# Designing a minibinder for a secretion system sorting domain

How do you grip a surface that is greasy and charged at once? On our target, a secretion system C-terminal sorting domain-containing protein from unclassified Elusimicrobiota, the site mixes valine and isoleucine on beta strands with lysine, arginine and polar loops. A binder must cover the nonpolar parts without leaving polar groups stranded away from water.

Target sequence: MSRPSVVRAASVSAVPAAADPGFSLGEVYCFPNPAKRTNPTFHIETGLADKVELRLYNTAGDIVHEKILAGQPQLIDDGQGPQYAYEYPWNVGNVGSGVYIFSMTARRGDKTLKKTGRCAVIK

The starting binder has 63 residues and three helices: MTPEEFVRLLREMDRFIRRVEKRGNVTAEDEARIERFFAVLDEFGEDRPPLRDYQDFVREYLQ

Predicted structure:
Amino acid sequence: MSRPSVVRAASVSAVPAAADPGFSLGEVYCFPNPAKRTNPTFHIETGLADKVELRLYNTAGDIVHEKILAGQPQLIDDGQGPQYAYEYPWNVGNVGSGVYIFSMTARRGDKTLKKTGRCAVIK
Amino acid sequence: MTPEEFVRLLREMDRFIRRVEKRGNVTAEDEARIERFFAVLDEFGEDRPPLRDYQDFVREYLQ
């Protein structure tokens, strides 16, 4: 956790060696799944990435959405203890009900992490 | 499960979800069926076939 100098005094930890979140694949999922008349949120545990690329496909193989996430991941406790994650609410207003395939690619330096999965949308 | 069966199951799940939408309500039984679809699809796994590039997979098997 990088703190700006004196401007941010709200850190819960004063540790100057705030841990590098690292770069390894944890859980990658969307919630709620199925998303019932609501936008699902992607939860992506990679640690600190230079970028995280999220691609969503319909069952015909068309790309229906792309998003690039960057910057610091959030420290989130989803009931399994705090973990660094990128979270992204996907606006499903322009897609229909159905099954969607997601593909996540995260990069940091020379390393790449990949994960695929499925997200169901019911409107 | 073959790749063709995997794609067929995805399409079946897709059609089921659209039927649920058209009916206008989502029952607990519908949710359980969706969970069962996911469980079967996950058993096929990311590694069988590789799903890292789904678009290429679909082109090979959905032509």

Every structure and outcome here comes from computer prediction, with no assay behind it. Each candidate mutates the best design so far and is compared with it.

## E21→K and E46→A

Q: Binder E21, in helix 1, hydrogen-bonds to target S97 and touches K123, while loop residue E46 forms a salt bridge with target K115. Which way, if any, do E21→K and E46→A move predicted binding?

A: Sharply downward. K21 reaches the backbone of target K123 but loses the S97 hydrogen bond, and A46 has no steady partner. Placing lysine beside lysine may hurt, as may vacating position 46; this candidate cannot separate the two.

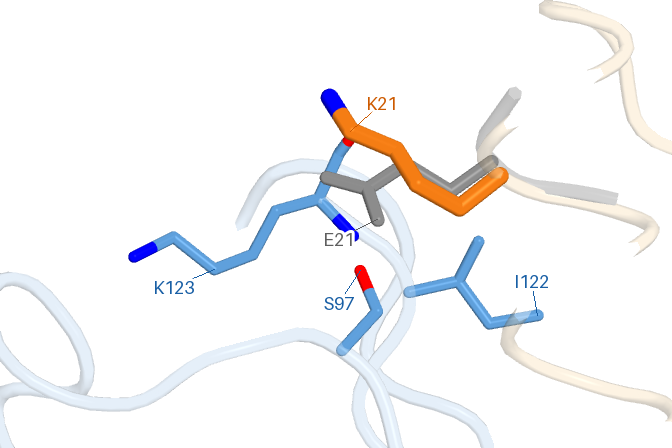
E21→K beside target S97, I122 and K123, with the old side chain gray, the new one orange and target residues blue. These views use one predicted model apiece and draw its polar contacts as dashes; the text counts only contacts that most of the models share.

## P49→L

Q: Binder P49 sits in a loop, with no lasting target contact. Does P49→L improve predicted binding, or is it a liability?

A: It improves it, and is carried forward. L49 only grazes target T116, which hardly explains the gain. Removing proline's backbone constraint may help the loop settle.

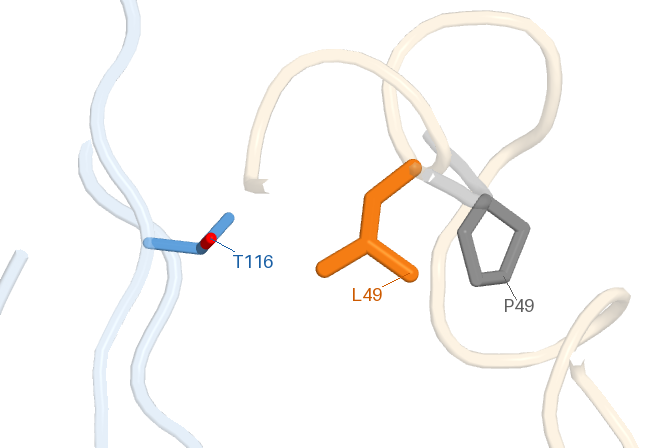
P49→L near target T116, with the old binder overlaid on the new pose.

## L10→F

Q: In helix 1, binder L10 rests against target I101 and R118. Is the L10→F version expected to bind better than the best design so far?

A: No, it is the poorer predicted binder. F10 touches target T59, V99 and I101, but binder Y54 loses target Y57, and binder V58 shifts from target G61 to A60. The ring may disturb how helix 3 sits.

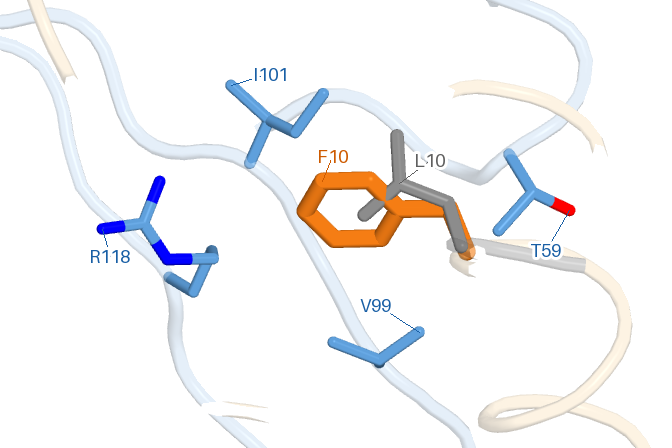
L10→F among target T59, V99, I101 and R118.

## D14→S

Q: Binder D14, in helix 1, touches target T59 and V99 and hydrogen-bonds to the V99 backbone. Does D14→S weaken predicted binding?

A: Not weaker, just about equivalent, so D14 stays. Serine gives up the packing but preserves the backbone hydrogen bond, suggesting that a small polar group matters more here than a negative charge.

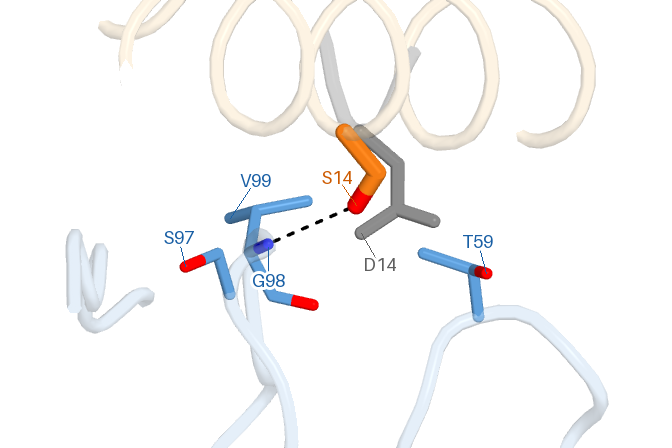
D14→S beside target T59, S97, G98 and V99.

## I17→V

Q: Helix 1 residue I17 lies across target S97, G98, V99 and I122. In what direction does I17→V move computed binding?

A: Downward. Valine, one carbon smaller, keeps the other contacts but no longer reaches target V99. Glycine leaves this surface open, so the binder probably has to supply the bulk.

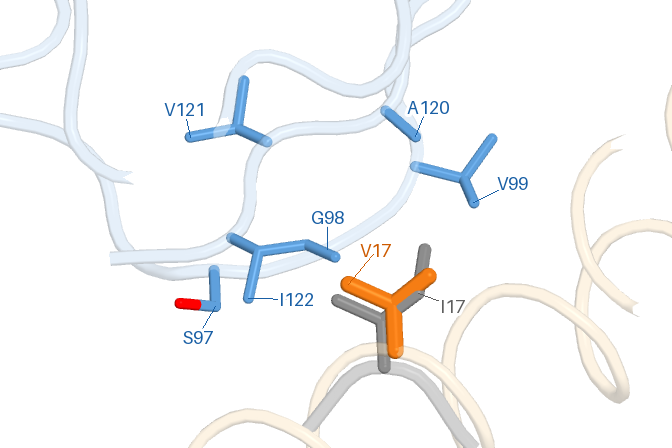
I17→V near target S97, G98, V99 and I122.

## L41→F

Q: Binder L41, in helix 2, leans on target R118. Is L41→F a help or a liability in the prediction?

A: A help, and it joins the best design so far. F41 spans target I101, G117 and R118, and binder F37 now meets target V99. A flat ring plausibly suits the space over glycine, and aromatic faces pair well with arginine.

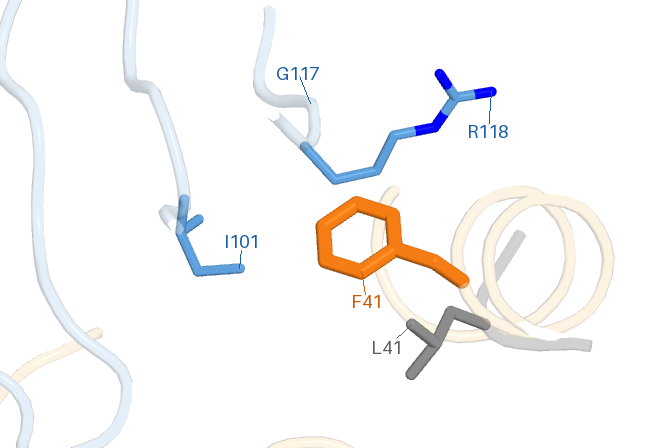
L41→F with target I101, G117 and R118.

## E35→D

Q: Binder E35, in helix 2, just brushes target N33. Does E35→D make a better predicted binder?

A: No, they are on par, and E35 remains. D35 skims target S5 instead. Neither acid engages the target much, which likely explains the indifference.

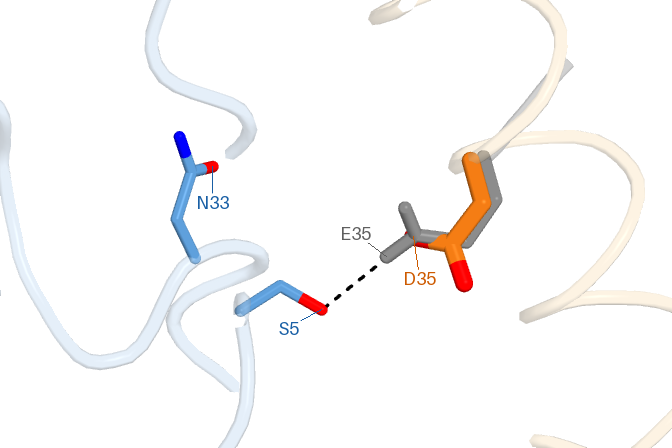
E35→D near target S5 and N33.

## I17→M and R18→E

Q: In helix 1, binder I17 covers target S97, G98 and I122, and R18 also touches S97. Are I17→M and R18→E together expected to weaken binding?

A: No, predicted binding is about the same, and neither is kept. M17 contacts target G98, V99, A120 and I122, while E18 scarcely meets S97. Binder M13 and L51 lose contacts, so gains and losses may cancel.

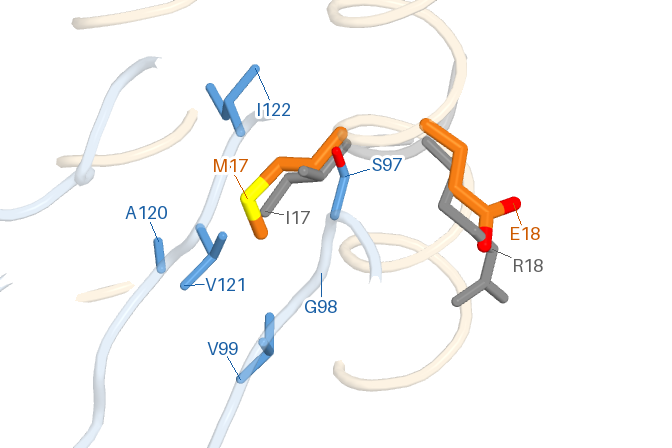
I17→M and R18→E around target S97, G98, V99, A120 and I122.

## D14→L and F41→H

Q: Binder D14 hydrogen-bonds to target T59 and the V99 backbone, and F41 covers target I101, G117 and R118. Where do D14→L and F41→H take predicted binding?

A: Far downward. L14 cannot hydrogen-bond through its side chain and only skims its neighbors. The smaller, more polar H41 hardly reaches target R118. Either loss could be responsible, or both.

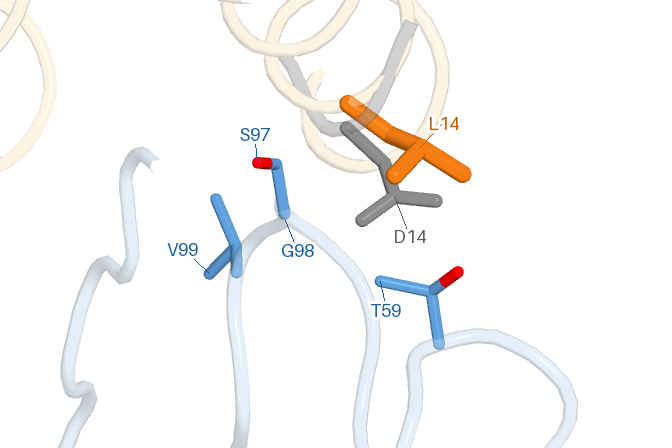
D14→L beside target T59, S97, G98 and V99.

## E21→A

Q: Binder E21 still hydrogen-bonds to target S97 and rests against K123. Does E21→A improve computed binding or harm it?

A: It improves it, and is kept. A21 only lightly touches target S97, I122 and K123, so the hydrogen bond was evidently dispensable. Elsewhere, binder D14 gains packing with target V99, and Q55 with target I63. A small, helix-friendly residue may seat the binder better than a long charged one.

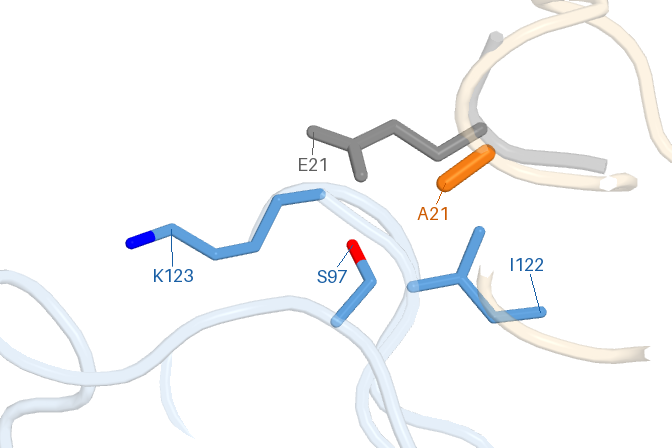
E21→A near target S97, I122 and K123.

## E31→Y

Q: Binder E31, in helix 2, forms a salt bridge with target K36. Is the E31→Y version predicted to be the better binder?

A: No, the poorer one. Y31 lies against target P34, but the salt bridge is gone, and binder V20, F37 and F38 lose contacts. Charge pairing seems more useful here than an added ring.

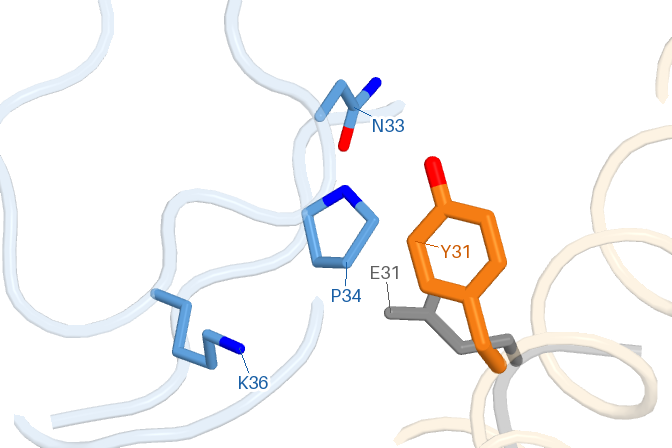
E31→Y beside target N33, P34 and K36.

## E46→W

Q: In the loop after helix 2, binder E46 pairs with target K115. Does E46→W make the modelled binding weaker?

A: Yes, much weaker. W46 spreads over target I101, T116, G117 and R118, while binder F41 loses I101 and F37 loses target V99. The salt bridge goes too, but the likelier trouble is tryptophan crowding a patch that F41 already serves.

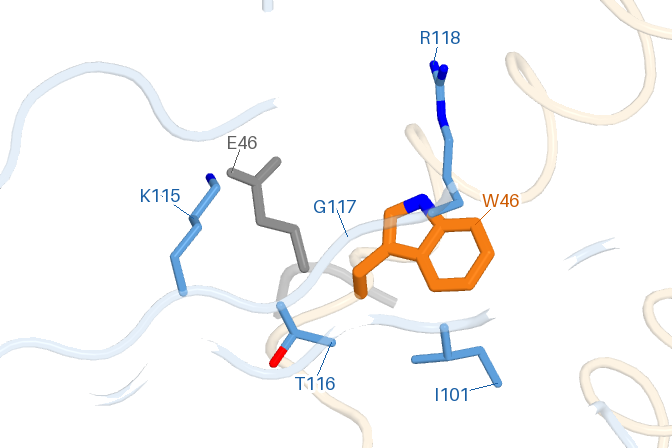
E46→W with target I101, K115, T116, G117 and R118.

## E35→D and F38→N

Q: In helix 2, binder E35 grazes target S5 and N33, while F38 sits against target N33, R118 and A120. Which way do E35→D and F38→N shift predicted binding?

A: Downward. D35 has no stable contact, and N38 trades the ring's packing for a hydrogen bond to target R118. Since E35→D alone was neutral in an earlier design, the lost ring is the likelier cause.

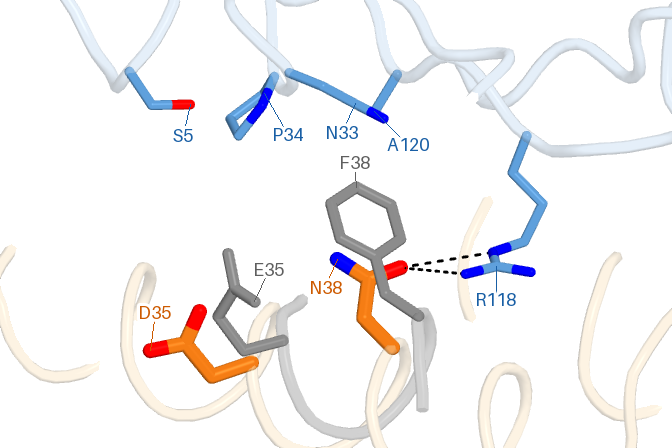
F38→N and E35→D near target S5, N33, R118 and A120.

## E35→L and E46→L

Q: Binder E35 makes only glancing contact with target S5 and N33, and E46 holds its salt bridge to target K115. Do E35→L and E46→L improve predicted binding, or are they a liability?

A: They improve it, and both are carried forward. L35 finds target V6, L46 settles on target T116, and binder D47 moves against target K115. The salt bridge is therefore not essential. Medium-sized nonpolar side chains may add coverage without crowding, though neither mutation can be credited separately.

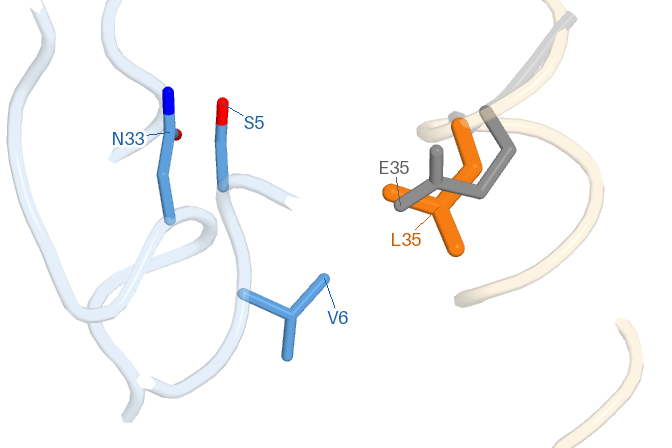
E35→L near target S5, V6 and N33.

## G45→D

Q: Binder G45, in the loop after helix 2, has no steady target contact. Does G45→D give a better predicted binder?

A: No, a poorer one. D45 has no steady contact either, yet binder F37, F38 and F41 each lose a target partner. The effect looks indirect: the loop may need a backbone shape that glycine adopts most easily.

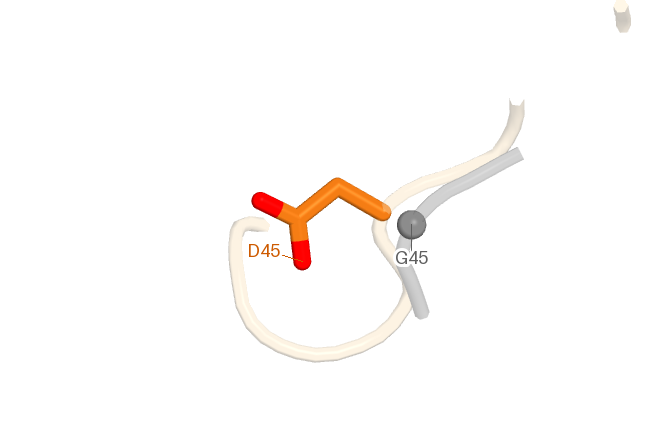
G45→D, with no target residue near enough to draw.

## Q55→R

Q: Binder Q55, in helix 3, touches target Y57 and I63 and hydrogen-bonds to the backbone of target G61. Is Q55→R expected to weaken binding?

A: No, the two are roughly equivalent in the prediction, and Q55 stays. Arginine keeps the packing but drops the hydrogen bond. Binder D53 picks up target Y57 and a salt bridge to the target's own R55, which may compensate.

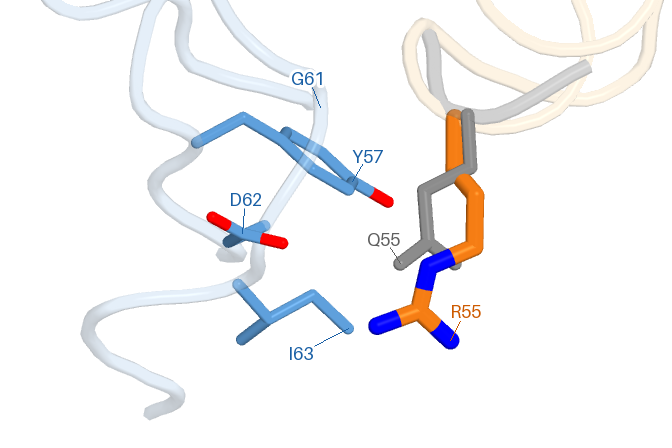
Q55→R beside target Y57, G61, D62 and I63.

## The resulting design

The best design overall carries E21→A, E35→L, L41→F, E46→L and P49→L. It is predicted to bind far better than the start, with a confidently modelled interface.

Final sequence: MTPEEFVRLLREMDRFIRRVAKRGNVTAEDEARILRFFAVFDEFGLDRLPLRDYQDFVREYLQ

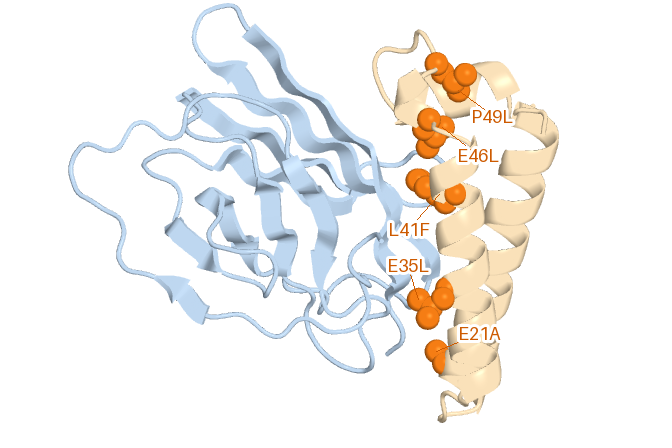
The final complex, with the target pale blue, the binder pale orange and side chains that differ from the start as orange spheres.

## What this target wants

The predictions favor a well-fitted nonpolar core over target V99, I101 and the strand from T116 to A120. On the binder, that means leucine at 10, isoleucine or perhaps methionine at 17, and phenylalanine at 38 and 41, supported by M13 and F37. Leucines at 35 and 46, favored as a pair, extend the coverage. Y54, Q55 and V58 hold the region around target Y57 and G61.

Among polar contacts, they favor a small hydrogen-bonding residue at binder position 14 for the target's V99 backbone, and glutamate at 31 for target K36. Binder D42 also pairs with target R118, though it was never varied. Alanine suits position 21, glycine suits 45, and leucine is preferred to proline at 49.

The predictions disfavor oversized rings at binder positions 10 and 46, a smaller side chain at 17, and trading away the acid at 31 or the ring at 38. Above all, they favor side chains that fill open space without displacing their neighbors.